Minibinder design against a NifX family protein

The target is a putative Fe-Mo cluster-binding NifX family protein from Seleniivibrio.

Target sequence: MKLCFPVDAFQGMKSVITHHFGAAPCFITYETDTNEAGLIYAQDLQTSGSCNPSIELANQGVEVVITGGIGPGALHKLMDHGVHVFQAKDGIVENDLENYRKGCLSVYGYDQGKCDCNG

Starting binder sequence: SSPLMRRLKRQLKRLIRRIKRLIKKSEGENRKRLKWALNYAVSAYRYAPADNKEEVIRDLKQIIREVEN

A model of the two together, with the target as the first chain:
Amino acid sequence: MKLCFPVDAFQGMKSVITHHFGAAPCFITYETDTNEAGLIYAQDLQTSGSCNPSIELANQGVEVVITGGIGPGALHKLMDHGVHVFQAKDGIVENDLENYRKGCLSVYGYDQGKCDCNG
Amino acid sequence: SSPLMRRLKRQLKRLIRRIKRLIKKSEGENRKRLKWALNYAVSAYRYAPADNKEEVIRDLKQIIREVEN
Repeated sequence: MKLCFPVDAFQGMKSVITHHFGAAPCFITYETDTNEAGLIYAQDLQTSGSCNPSIELANQGVEVVITGGIGPGALHKLMDHGVHVFQAKDGIVENDLENYRKGCLSVYGYDQGKCDCNG
Repeated sequence: SSPLMRRLKRQLKRLIRRIKRLIKKSEGENRKRLKWALNYAVSAYRYAPADNKEEVIRDLKQIIREVEN
């Protein structure tokens, strides 16, 4: 299962999960089957011919997004593509990966994509 | 594992089946809303803690009431 964390800056598994999914400069991916971490820069998603990171992340096989915040448009696009979206609890990637594994993260509601910024 | 968790999972599974049936009979914006509700329900069923499952169950019942009037 491929997880995705929008982050404020790349610092590996200690990166800080952003409250602004749509404005994230980069995304950390994590494959639970292989324990492989990856990095996607937001710039690289846009050069694929799409302006929508939600669609491009889904096309790259992301199944779960864990974020501190997300706007309704981005949330709905992720949901349209079968991606499940959870609220970050701790705010550090490795810690919220563990919270996800323990089933401790709350789900974003389909109407709860109220972003503190454009998401 | 807990009796509460098993009860909440059963409730969510019933709501998932009902939402799937409603999707088959729906069109337009109601169909989109029901598909988002299905994603929300499946996420909660599989991954959410009990208190969040309870919150999701309340939301799904309200969504279904709004669609059915």

All structures and outcomes described here are computed predictions, and none has been verified by experiment.

Trial 1. Versus the parent sequence, which is the best design so far and at this point the starting binder, Y40H is predicted to bind far worse. Y40, in the binder's second helix, lies against the target loop at V107, Y108 and G109. With histidine, the complex has no reliable placement. The smaller, more polar ring probably covers this loop less well. Y40 stays.

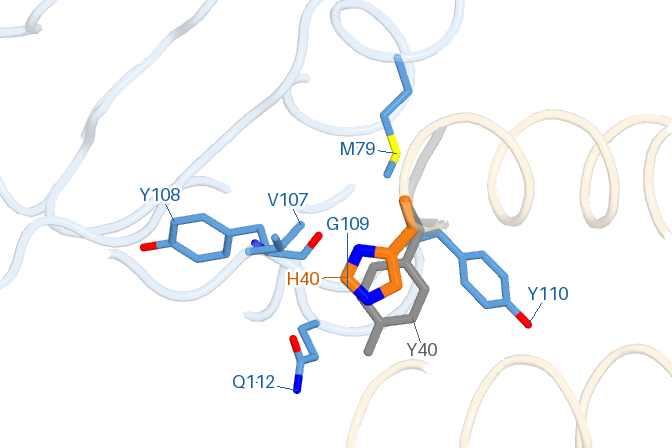
Y40H laid onto the parent's pose near target V107, Y108, G109 and Y110, with the old side chain gray, the new one orange and target residues blue. Throughout, dashed lines are the polar contacts of just the one model drawn; the discussion ignores those that don't recur across predictions.

Trial 2. For the S43F variant, the predicted affinity declines. S43, about a turn further along helix 2, hydrogen bonds to the target's strand residue H84 and fits against both H84 and V107. The variant's position on the target is uncertain, but phenylalanine cannot make that hydrogen bond and is likely too bulky for the space. The mutation is dropped.

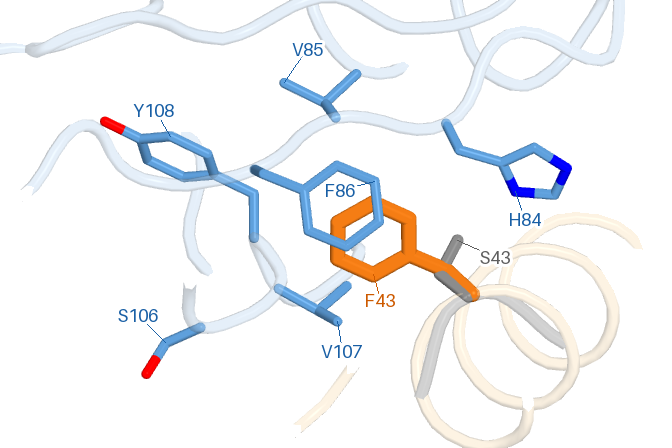
S43F laid onto the parent's pose, with target H84, F86 and V107 among the residues shown.

Trial 3. The expected effect of N52D, relative to the parent sequence, is to reduce binding sharply. N52, in binder helix 3, rests on target S106 and hydrogen bonds to the V107 backbone. No dependable binding mode emerges with aspartate. It is about the same size as asparagine, so the likely problem is its negative charge or the loss of the amide as a hydrogen bond donor. N52 is kept.

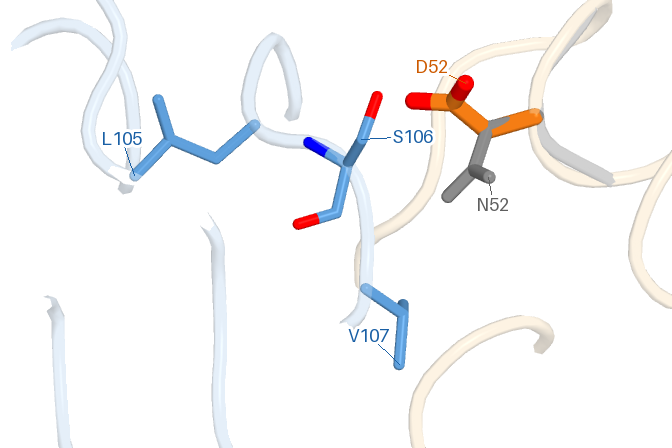
N52D laid onto the parent's pose beside target L105, S106 and V107.

Trial 4. Compared with the parent sequence, A44E is modelled as binding much worse. A44, in helix 2, only grazes target V107, and the glutamate variant cannot be placed with confidence. A longer, charged side chain may crowd this hydrophobic neighbor or be partly buried without a partner. A light contact evidently need not mean spare room, and alanine stays.

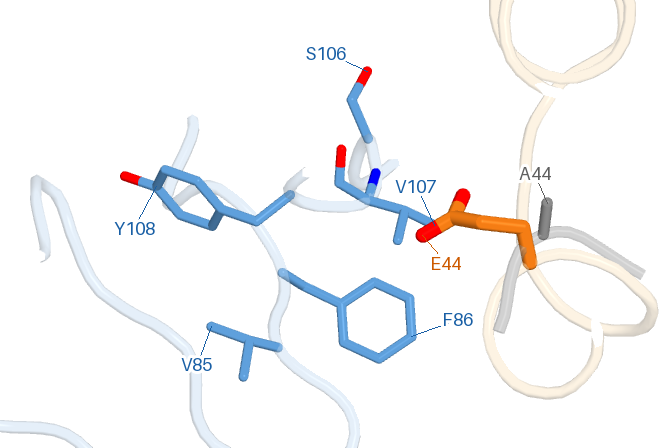
A44E laid onto the parent's pose near target F86, S106, V107 and Y108.

Trial 5. For the W36R variant, the computed affinity improves. W36, in helix 2, lies against H76 and M79 of a target helix and against Y110, and it hydrogen bonds to D80. Arginine keeps the packing on H76 and M79 and forms a salt bridge with D80. It gives up Y110 in this model, but binder Y40 picks up that contact. Pairing a positive charge with the aspartate plausibly explains the gain. W36R enters the parent sequence.

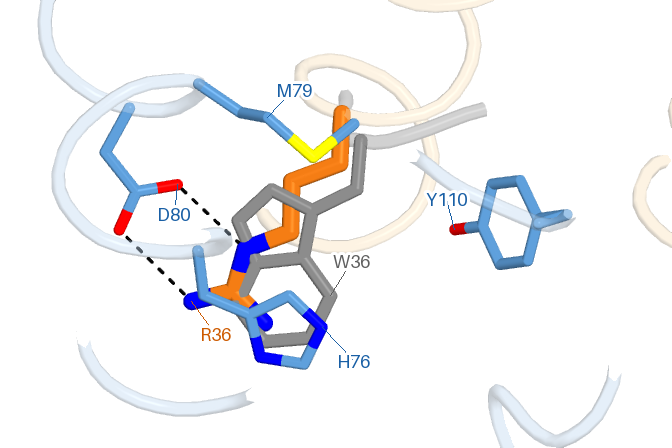
W36R with target H76, M79, D80 and Y110.

Trial 6. What N52D is predicted to do to binding, now in the parent sequence carrying R36, is again to reduce it greatly. The parent's N52 still touches target S106 and bonds to the V107 backbone, and the aspartate variant again has no well-defined position. The new salt bridge elsewhere does not appear to make a carboxylate acceptable here, so the mutation is discarded.

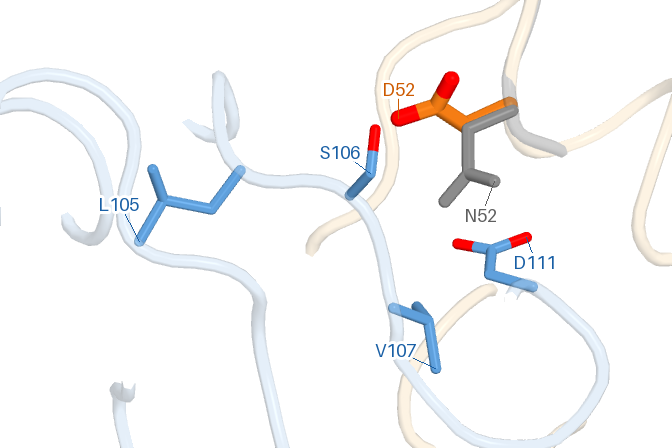
N52D laid onto the parent's pose near target L105, S106, V107 and D111.

Trial 7. Versus the parent sequence, Y47F is expected to bind better. In the parent, Y47 sits late in helix 2 against target M1, F86 and Y100. Phenylalanine keeps F86 and Y100 and trades M1 for H84. The tyrosine hydroxyl has no hydrogen bond to the target, so removing it may let the ring settle into this largely aromatic patch without the cost of burying a polar group. Y47F is carried forward alongside W36R.

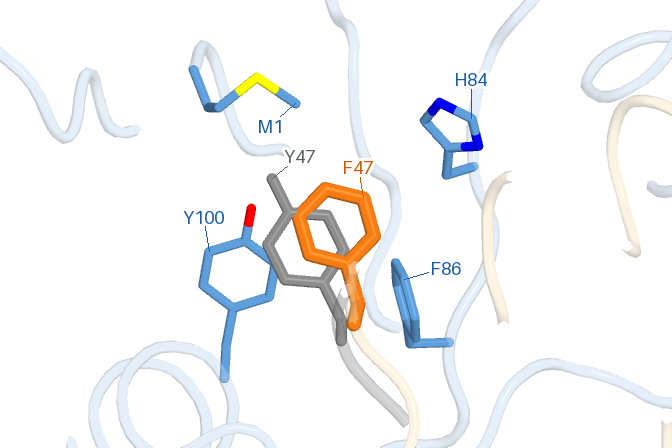
Y47F with target M1, H84, F86 and Y100.

Trial 8. For the N52S variant, the modelled affinity declines. Like asparagine, serine at this helix 3 position contacts target S106 and hydrogen bonds to the V107 backbone, so the contacts do not explain the loss. Together with the aspartate trials, it suggests that both the reach and the chemistry of the amide matter. The parent keeps N52.

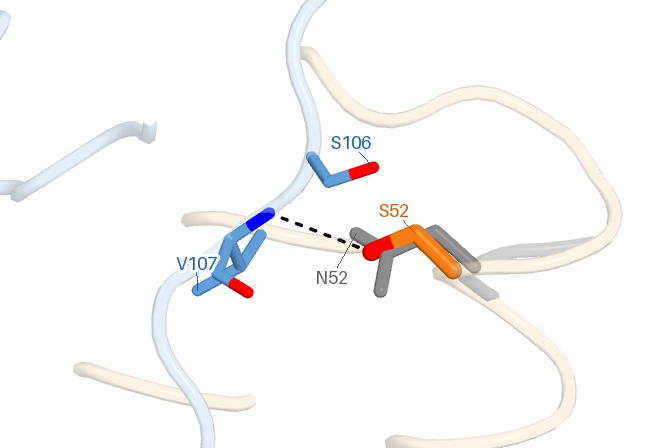
N52S with target S106 and V107.

Trial 9. The predicted effect of R36S, relative to the parent sequence, is a large reduction in binding. In the current parent, R36 forms the salt bridge to target D80, hydrogen bonds to H76 and packs against H76, M79 and Y110. Serine retains only the M79 contact. Binder N39 gains a hydrogen bond to the M79 backbone, which apparently cannot make up for the lost reach and charge. R36 stays.

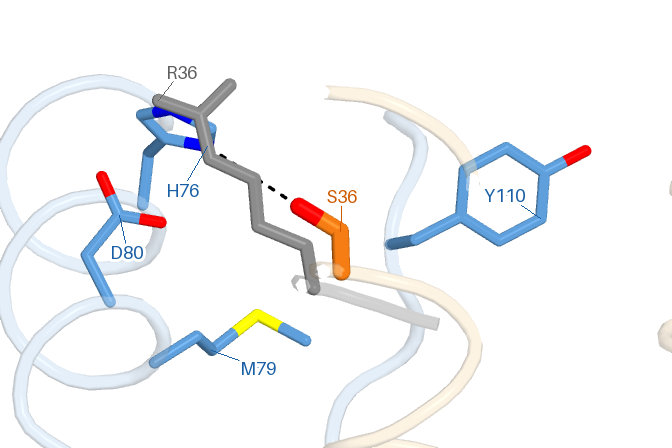
R36S with target H76, M79, D80 and Y110.

Trial 10. Against the parent sequence, N39Q is computed to bind better. N39, in helix 2, lies on target M79 and hydrogen bonds to the V83 backbone. Glutamine preserves both, adds packing on G82, and makes new hydrogen bonds to the G82 backbone and to H84. Binder V42 loses its contact with H84. The extra methylene seems to bring the amide within reach of more partners where the target loop enters the strand. N39Q joins W36R and Y47F in the parent sequence.

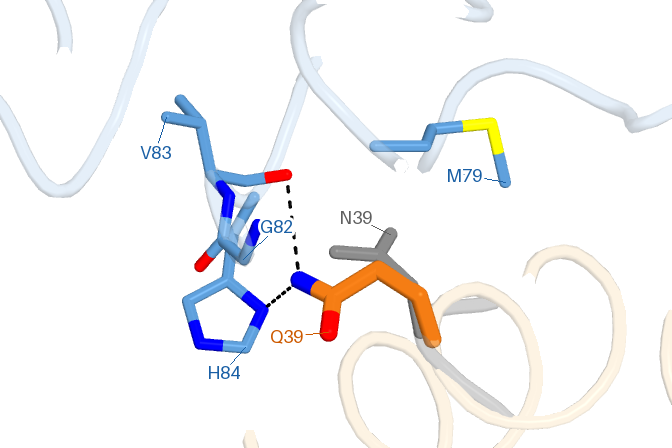
N39Q with target M79, G82, V83 and H84.

Trial 11. For N52S in this updated parent, the expected affinity falls steeply. Serine again keeps the contact with target S106 and the bond to the V107 backbone. The differences appear elsewhere: binder R36 loses its hydrogen bond to H76, and binder Y40 loses Y108 while gaining M79. The shorter side chain may shift how the whole binder sits, although the local contacts leave the cause open. N52 is retained.

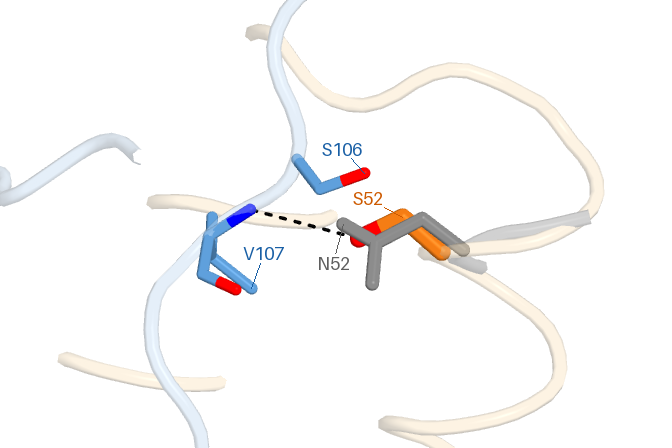
N52S in the Q39 background, with target S106 and V107.

Trial 12. Relative to the parent sequence, F47T is predicted to reduce binding severely. The binder's F47 nestles against target H84, F86 and Y100, whereas the threonine variant yields no trustworthy arrangement of the complex. A short, polar side chain probably cannot fill the space that either aromatic ring occupies, and β-branching is also unfavorable in a helix. F47 stays.

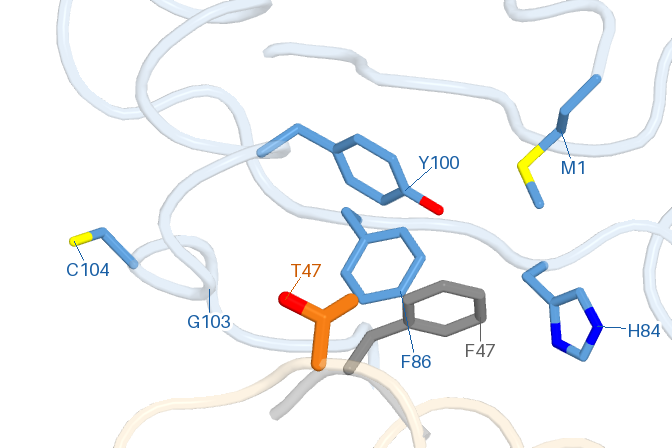
F47T with target H84, F86, Y100 and nearby residues.

Trial 13. Versus the parent sequence, R33S is expected to bind about equally well. R33, early in helix 2, packs against target Y110 in this parent, and serine replaces that packing with a hydrogen bond to the same residue. The exchange seems roughly even, suggesting that neither length nor positive charge is essential here. With no clear gain, the parent keeps R33.

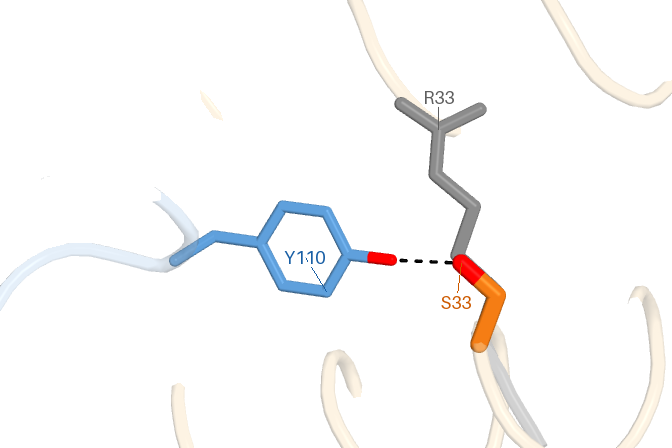
R33S with target Y110.

Trial 14. For the R46H variant, the computed affinity drops sharply. R46, in helix 2, makes only glancing contact with target M1 and H84, and the histidine variant has no reliably modelled position. Such slight contacts do not account for so large a loss. Arginine's charge, flexibility or greater preference for helices could each contribute. The mutation is not kept.

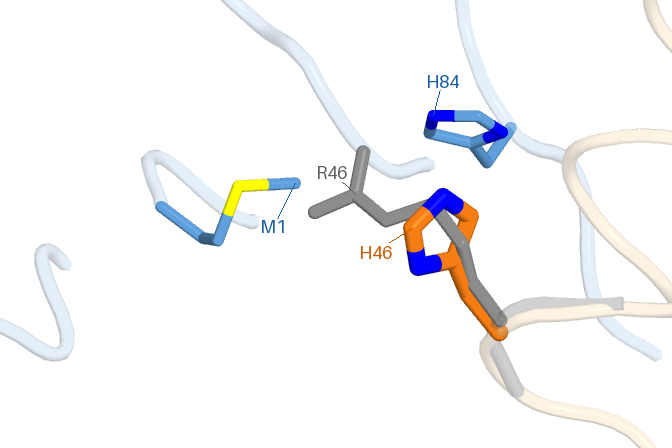
R46H laid onto the parent's pose near target M1 and H84.

Trial 15. What S43A does to predicted binding, relative to the parent sequence, is reduce it greatly. Alanine still fits against target H84 and V107 but cannot make serine's hydrogen bond to H84, and binder R36 also loses its bond to H76. Since the packing survives, the hydroxyl looks like the important feature. That agrees with the loss for phenylalanine, which also lacks it. S43 stays.

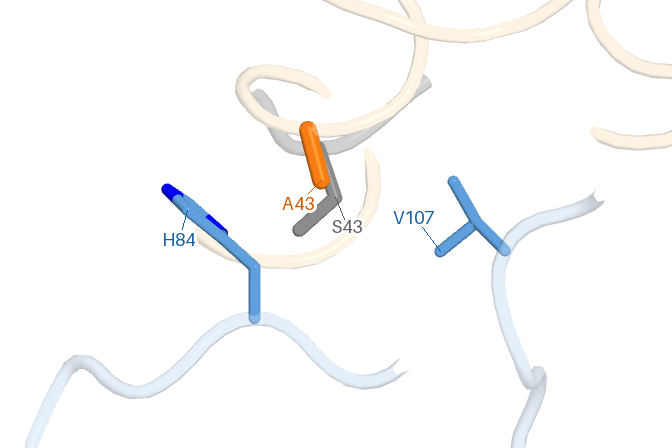
S43A with target H84 and V107.

Trial 16. Compared with the parent sequence, R36K is modelled as binding far worse. Lysine still lies against target H76 and Y110, as arginine does, but it makes neither the D80 salt bridge nor the H76 hydrogen bond. Positive charge alone therefore seems insufficient. Arginine's longer reach and broad guanidinium group probably let it engage both partners at once, and it is retained.

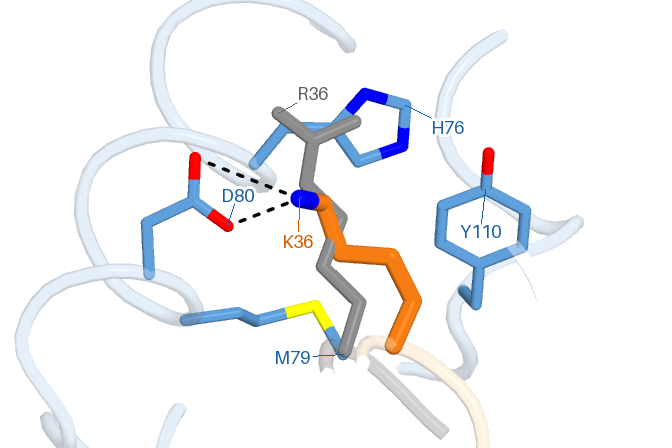
R36K with target H76, M79, D80 and Y110.

Trial 17. For the A48G variant, the predicted affinity declines steeply. A48, in the binder loop after helix 2, brushes target G103, L105 and V107. Glycine loses the touch on V107, and neighboring binder P49 loses its packing on C104. Removing the methyl group may loosen the loop that positions P49 and leads to N52. A48 is kept.

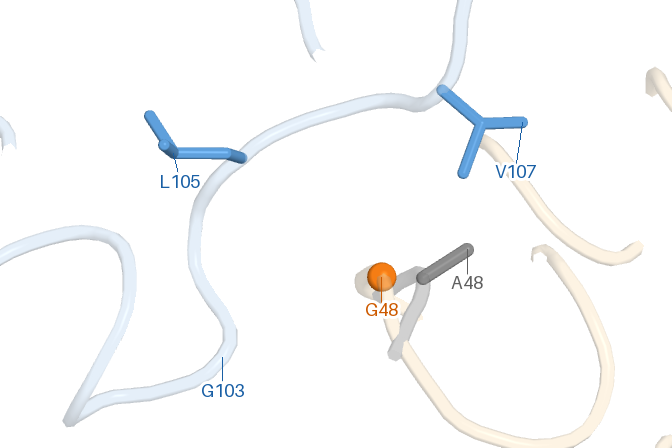
A48G with target G103, L105 and V107.

The best design overall is the parent sequence established in trial 10, carrying W36R + N39Q + Y47F. It is predicted to bind far better than the starting binder, and its interface is modelled with confidence.

Final binder sequence: SSPLMRRLKRQLKRLIRRIKRLIKKSEGENRKRLKRALQYAVSAYRFAPADNKEEVIRDLKQIIREVEN

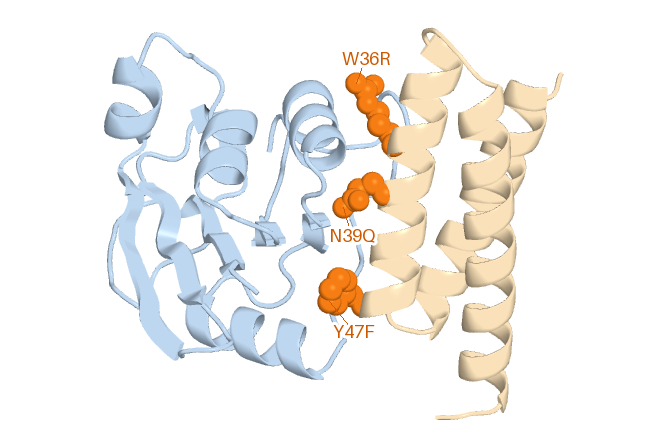
The whole final complex, with the target pale blue, the binder pale orange and the side chains that differ from the start as orange spheres.

The predictions favor a binder whose second helix carries most of the interface, with a distinct chemistry for each part of the target. Position 36 does best with arginine, pairing with target D80 and hydrogen bonding to H76. Position 39 favors glutamine, long enough to reach H84 and the backbone of G82 and V83. Position 40 favors tyrosine across the target loop from V107 to Y110, position 43 a small hydroxyl for H84, and position 47 phenylalanine against H84, F86 and Y100. In helix 3, position 52 favors asparagine beside S106 and the V107 backbone. Binder P49 on C104 and I63 on Y110 also contribute contacts but are untested, while position 33 accepts either arginine or serine.

The same predictions argue against lysine or serine at 36, histidine at 40, threonine at 47, aspartate or serine at 52, and losing the hydroxyl at 43. They also favor leaving A44, R46 and A48 in place: these binder residues hardly touch the target, yet glutamate, histidine and glycine, respectively, each bring a large expected loss of binding.